# Side-chain replacements in a nanobody against an IclR-type HTH protein

This site asks a binder to cover greasy and polar groups at once. The target, a bacterial HTH iclR-type domain-containing protein, presents a mostly helical surface where leucine, alanine and tyrosine lie among serine, glutamine and lysine. Burying the nonpolar groups is generally favorable, but polar groups that lose their water need new partners.

Target sequence: MTFPHEPYAVAQLAMSQLKSAIYLLLKDAKSVGMKNSEIGRALGIYTGHVEHEGHISRTLLSIMEAEGVVEQNKETKLWSLKKI

Starting nanobody (VHH): QVQLVESGGGLVQPGGSLRLSCAASGFTFDEYIINWVRQPPGKGLEWVSGIIGDGEFRTYADSVEGRFTIIRDNDKKMVYLQMTSLKTEDTAVYYCAKDKLTLRGGRVIITPFESEGQGTQVTVSS

Every structure and binding outcome here comes from prediction, not measurement. Numbering is sequential along each chain and follows no antibody scheme. Each variant is built from and compared with the working design, the best one up to that point.

## I110H

With I110H, the binder is predicted to hold the target about as tightly as the starting design does. The isoleucine, in CDR3, has no stable partner, and histidine only grazes target Q17. A polar ring seems to add little here, and the replacement is not kept.

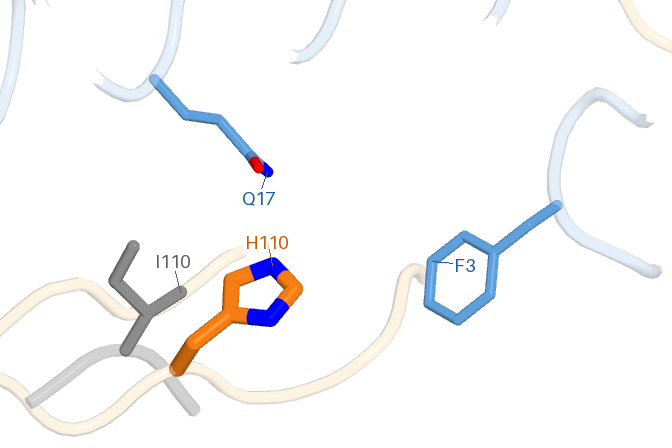
I110H with target F3 and Q17, showing the old side chain in gray, the new one in orange and target residues in blue. Here and below, any dashes link polar atoms that lie close in one sampled model; the text goes by what most predictions agree on, which may be fewer bonds.

## D54L

D54L is a probable impairment in the model. The CDR2 aspartate hydrogen-bonds to target Y23 and forms a salt bridge with target K27. Leucine can do neither, which plausibly explains the decline, although its own placement is uncertain. D54 stays.

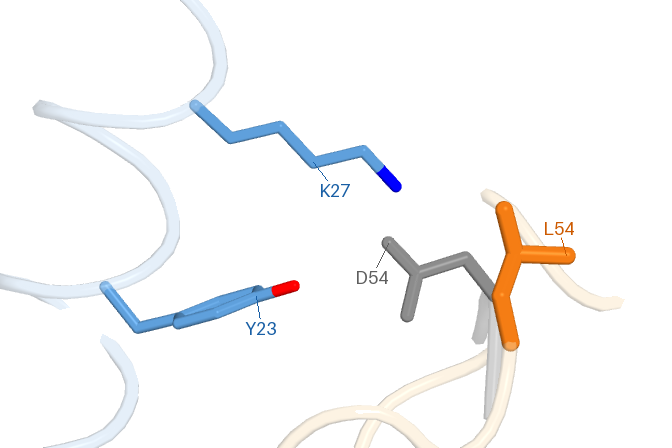
D54L with target Y23 and K27.

## R107M

The R107M variant's predicted affinity is maintained. In CDR3, arginine donates a hydrogen bond to the backbone of target R41, whereas methionine only brushes target A42. That bond may be dispensable, or offset by new contacts such as those between binder D62 and target Q12. The working design is unchanged.

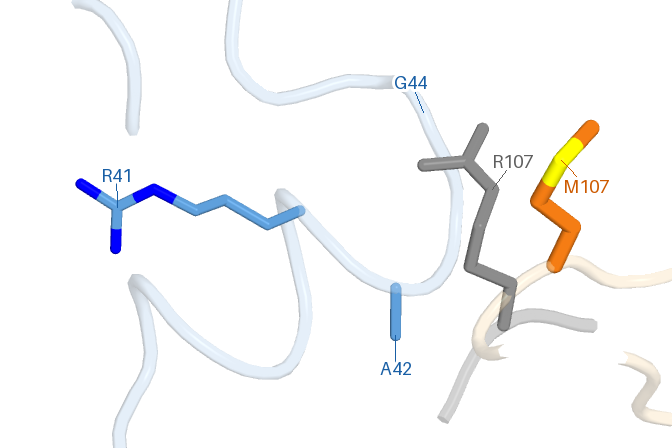
R107M with target R41, A42 and G44.

## D99T+G106H

D99T+G106H, both in CDR3, makes for an essentially unchanged binder in the model. Threonine gives up the aspartate's hydrogen bond to target Q17, while histidine, like the glycine before it, hardly reaches target A42. Gains elsewhere, including binder W47 against target F3, may compensate. Neither replacement is kept.

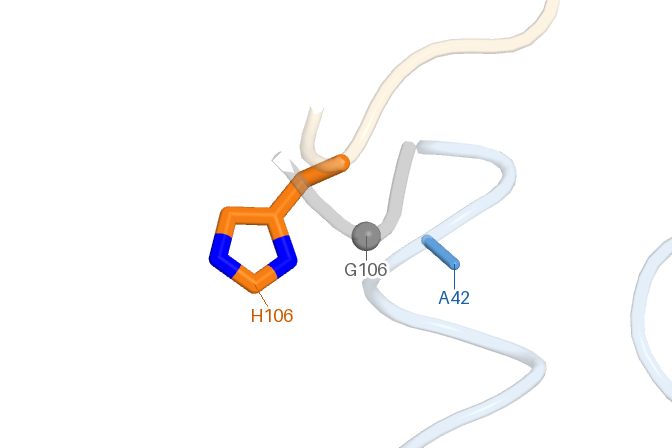
G106H with target A42.

## F57V

In silico, the F57V variant's affinity falls far below the working design's. The CDR2 phenylalanine lies against target K19, S20, Y23, M64 and V69. Valine cannot be placed reliably, but it is probably too small to span this largely nonpolar patch. F57 stays.

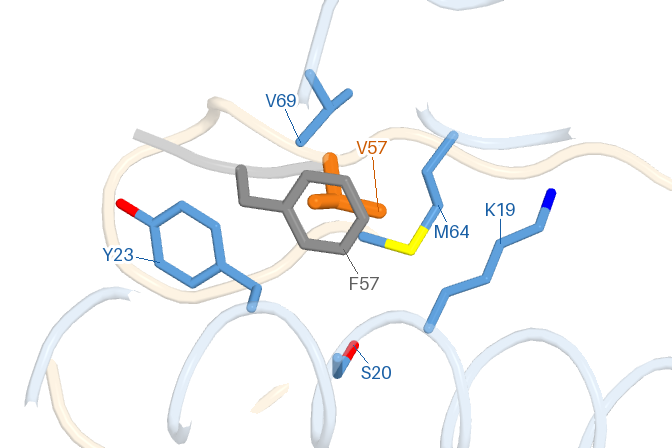
F57V with target K19, S20, Y23, M64 and V69.

## F57W

Checked in silico, F57W looks like a downgrade. Tryptophan covers the same patch and adds a hydrogen bond to target S20. However, binder I52 loses its packing against target S20 and L24, as does binder T59 against target S16. The larger ring may crowd its neighbors, and it is not adopted.

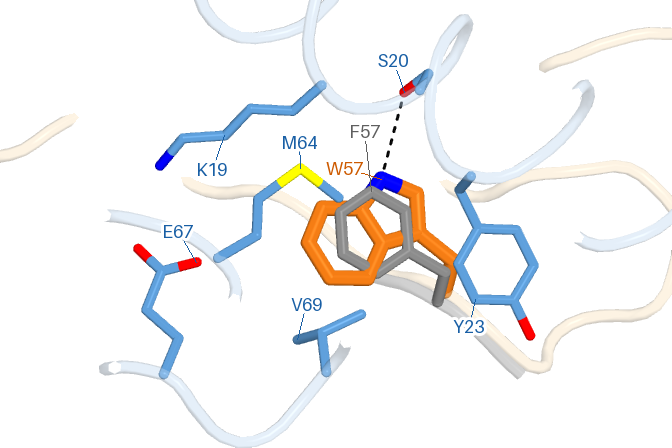
F57W with target K19, S20, Y23, M64, E67 and V69.

## I33R

With I33R, the binder is predicted to grip the target more tightly. Isoleucine, at the end of CDR1, only skims target S20. Arginine hydrogen-bonds to target S16 and S20 and lies along Q17, so its length and donor groups seem to suit this polar stretch of helix. Binder I110 also settles against target Q17, and binder S115 against target M1. I33R enters the working design.

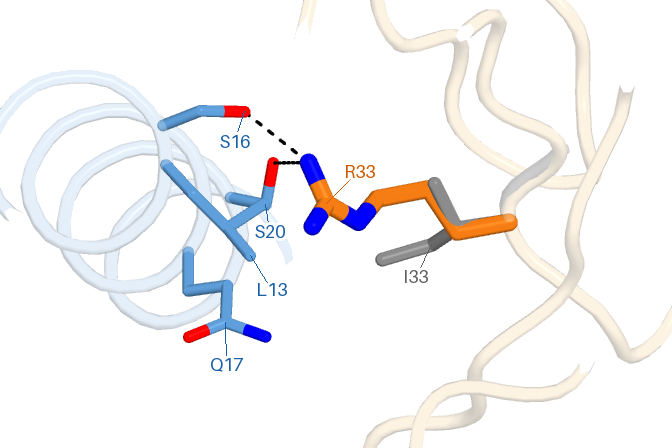
I33R with target L13, S16, Q17 and S20.

## D54I+F113I

The prediction for D54I+F113I is a probable impairment. Isoleucine at 54 loses the links to target Y23 and K27, while isoleucine at 113, late in CDR3, keeps the contact with target F3. Binder T59 also stops resting against target S16. The contacts point toward position 54, though the pair cannot separate the causes. Both replacements are dropped.

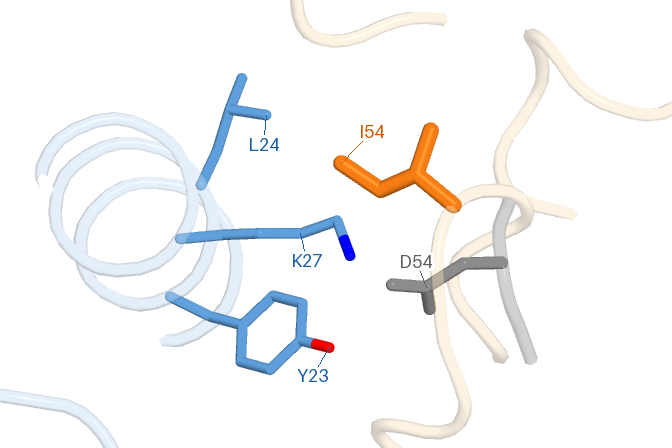
D54I with target Y23, L24 and K27.

## F57R+L101V

The F57R+L101V variant's computed affinity decreases sharply. Neither new side chain has a dependable modelled position. Arginine brings charge to the patch that the phenylalanine covers, and valine shortens a CDR3 residue that sits against target S20, A21 and L24. Either could contribute, and neither is kept.

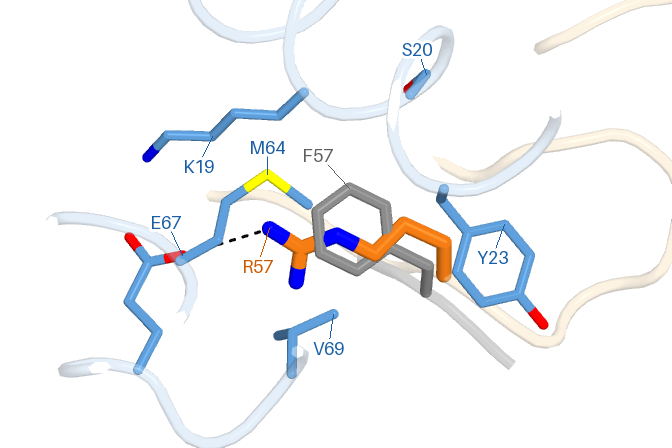
F57R with target K19, S20, Y23, M64, E67 and V69.

## R33T

R33T makes for a worse binder in the prediction. Arginine's hydrogen bonds to target S16 and S20 and its contact with Q17 disappear, and threonine finds no lasting partner. Polarity without reach appears insufficient, so R33 stays.

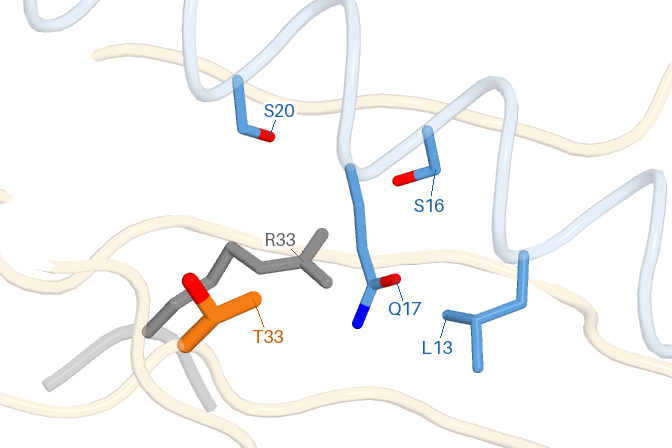
R33T with target L13, S16, Q17 and S20.

## F57Y

In silico, the F57Y variant's affinity is on par with the working design's. Tyrosine preserves the ring's packing and adds a hydrogen bond to target E67. Meanwhile, binder I52 loses contact with target S20, and binder D54 loses its hydrogen bond to target Y23. Gains and losses may cancel, and phenylalanine is retained.

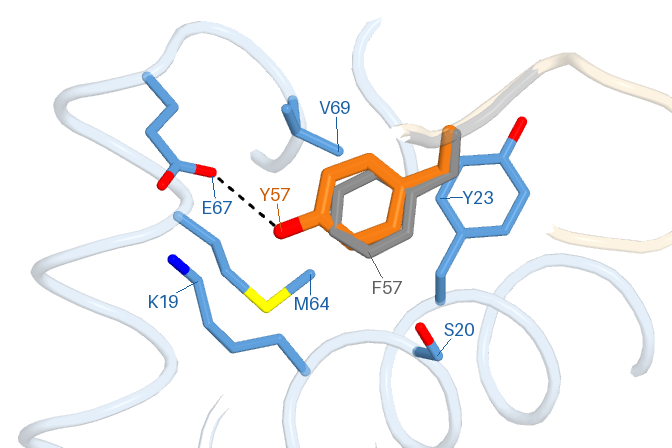
F57Y with target K19, S20, Y23, M64, E67 and V69.

## D54E+T59S

Checked in silico, D54E+T59S looks like a large downgrade. Glutamate keeps the charge that pairs with target K27 but carries it farther out. Serine removes a methyl group from binder T59, which both hydrogen-bonds to and rests against target S16. Neither new residue is placed with confidence, so contacts cannot explain why such conservative changes cost so much. The pair is discarded.

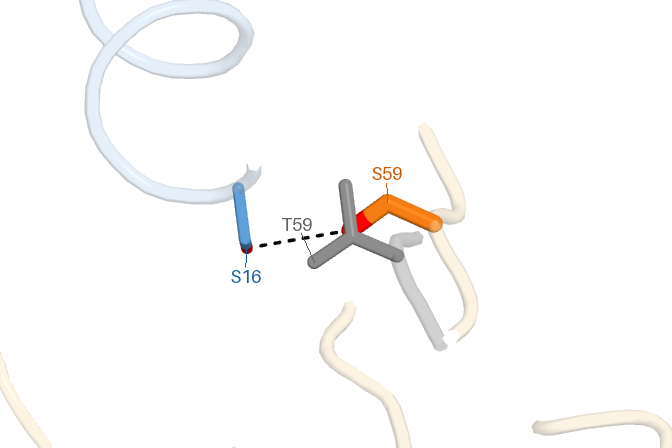
T59S with target S16.

## D54R

With D54R, the binder is expected to bind less tightly. Arginine makes no persistent contact in place of the aspartate's bonds to target Y23 and K27, and the lysine may repel its positive charge. The backbone hydrogen bond between binder V108 and target A42 is also lost. D54 remains.

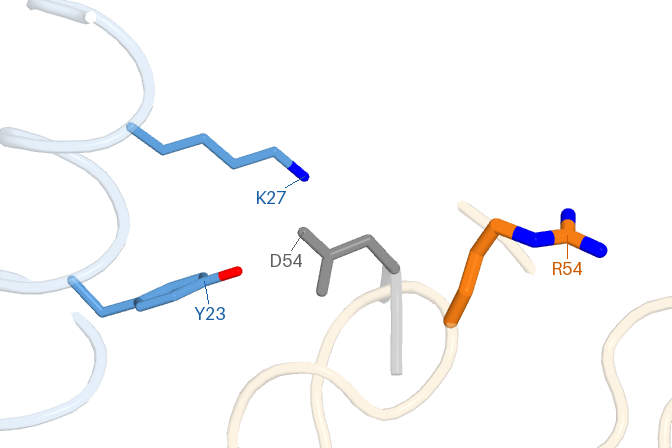
D54R with target Y23 and K27.

## L101I

L101I is a probable improvement in the model. Both isomers lie against target S20, A21 and L24, and the only other change is the loss of binder D54's hydrogen bond to target Y23. The contacts therefore do not explain the gain, though isoleucine's shape may fit the helix better. L101I joins the working design.

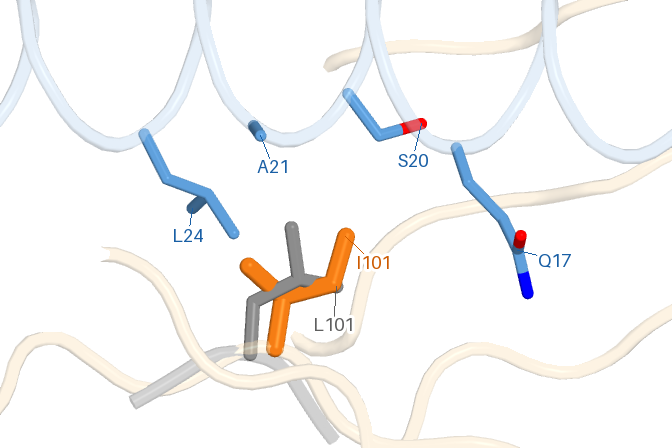
L101I with target Q17, S20, A21 and L24.

## I52V+F113L

The I52V+F113L variant's predicted affinity increases. Valine in CDR2 keeps the contacts with target S20 and Y23, while leucine at 113 keeps target L13 and gives up F3. Binder R33 and D54 recover hydrogen bonds to target S20 and Y23 respectively, although binder L45 and L103 shed some packing. The smaller side chains may let neighbors settle, but neither replacement can be credited alone. Both are carried forward.

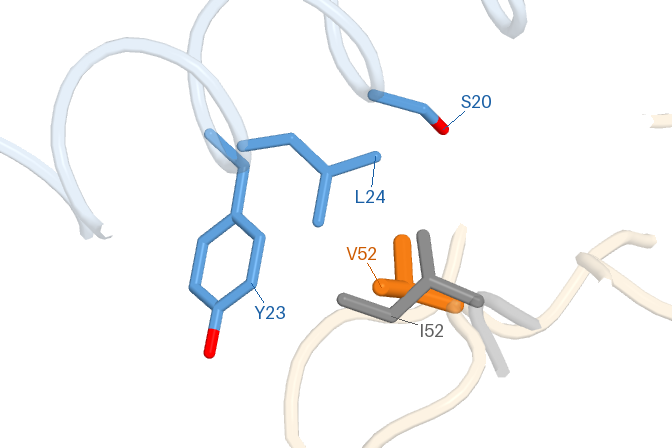
I52V with target S20, Y23 and L24.

## L103I+G106Y

L103I+G106Y makes for a binder of about the same computed strength. Isoleucine at 103 extends the leucine's contact with target L25 to L24 and D28. Tyrosine, like glycine, stays at the fringe of target R41 and A42. Binder V108 loses contact with target A21, perhaps offsetting the added packing. The working design stays as it is.

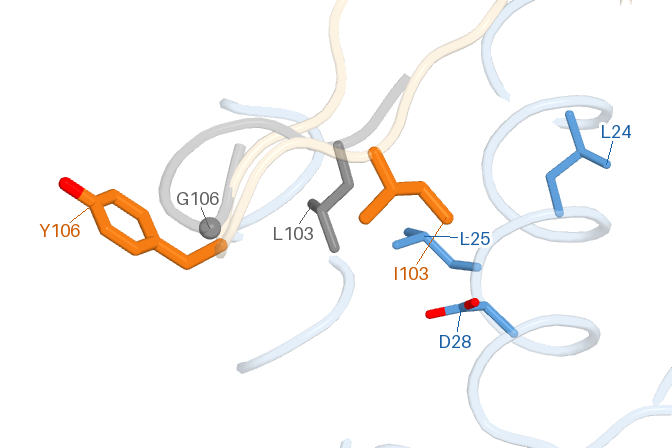
L103I+G106Y with target L24, L25 and D28.

## D99G

In silico, the D99G variant's affinity declines relative to the working design. Glycine loses the hydrogen bond to target Q17, and binder R33 also disengages from target S16, Q17 and S20. The aspartate may help position the arginine, which would fit the tolerance of D99T+G106H in a design lacking R33. Glycine's flexibility could also loosen CDR3. D99 is kept.

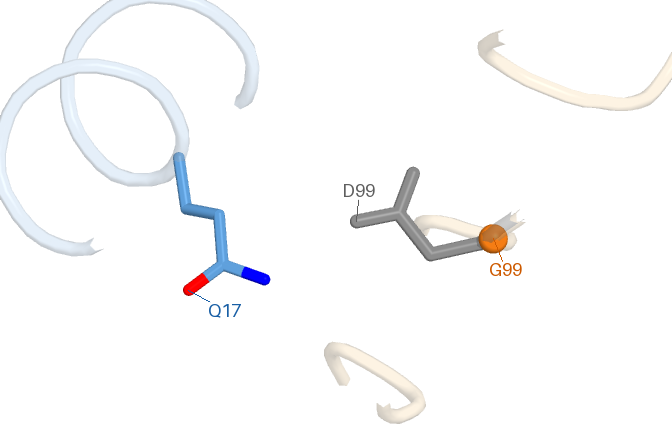
D99G with target Q17.

## F57S

Checked in silico, F57S looks like a downgrade. Serine still meets target Y23 but leaves K19, S20, M64 and V69. A new contact between binder E56 and target Y23 apparently cannot make up for the missing ring, and F57 stays.

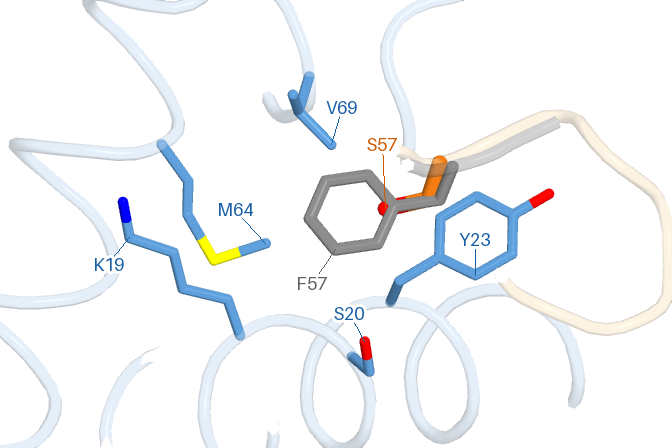
F57S with target K19, S20, Y23, M64 and V69.

## R33Y

With R33Y, the modelled binding is weaker. Tyrosine leans on target S20 without reproducing arginine's hydrogen bonds to S16 and S20. Binder D99 also loses its bond to target Q17, and binder V52 its contact with target S20. Bulk seems a poor substitute for a flexible hydrogen-bond donor, and R33 is retained.

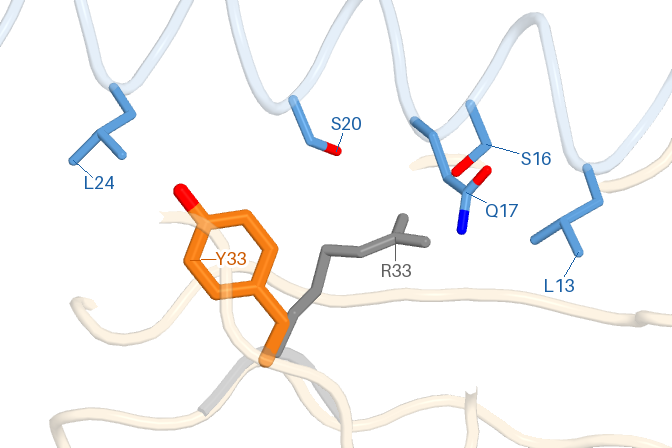
R33Y with target L13, S16, Q17, S20 and L24.

## The final design: I33R+I52V+L101I+F113L

The best design overall carries I33R+I52V+L101I+F113L. It is predicted to bind far better than the starting nanobody, and its interface is modelled with confidence.

Final sequence: QVQLVESGGGLVQPGGSLRLSCAASGFTFDEYRINWVRQPPGKGLEWVSGIVGDGEFRTYADSVEGRFTIIRDNDKKMVYLQMTSLKTEDTAVYYCAKDKITLRGGRVIITPLESEGQGTQVTVSS

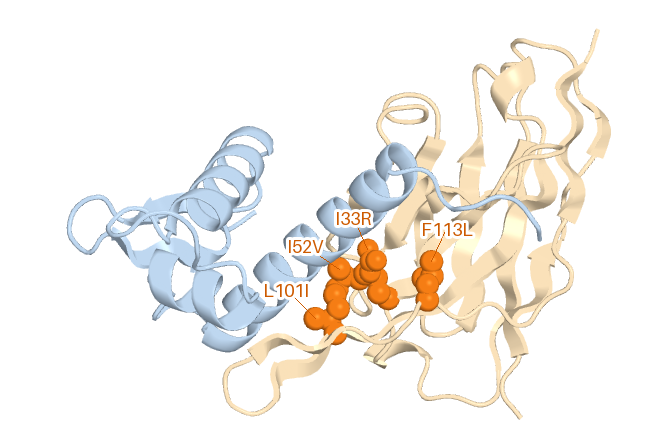
The whole final complex, with the target in pale blue, the binder in pale orange and side chains that differ from the start as orange spheres.

## What this target wants from a binder

Opposite target S16, Q17 and S20, the predictions favor a long hydrogen-bond donor at binder position 33. Arginine outperforms isoleucine, threonine and tyrosine, and binder D99 appears to support it. At binder position 57 they favor a single aromatic ring, phenylalanine or tyrosine, over the patch around target Y23, M64 and V69. At binder position 54 they favor aspartate. Its salt bridge to target K27 may matter more than its hydrogen bond to Y23, which can lapse without a net penalty.

Medium-sized aliphatic side chains suit the surrounding surface: binder I101 against target A21 and L24, and binder V52 and L113, which are supported only as a pair. Binder W47, D62 and V108 also contribute contacts, but no variant tests them. The replacements tried at binder positions 103, 106, 107 and 110 make little predicted difference.

The predictions argue against small side chains or tryptophan at binder position 57, hydrophobic or positive ones at 54, and glycine at 99. They also strongly disfavor the pairs F57R+L101V and D54E+T59S. An added hydrogen bond is best weighed against the contacts its neighbors lose, as F57W and F57Y illustrate.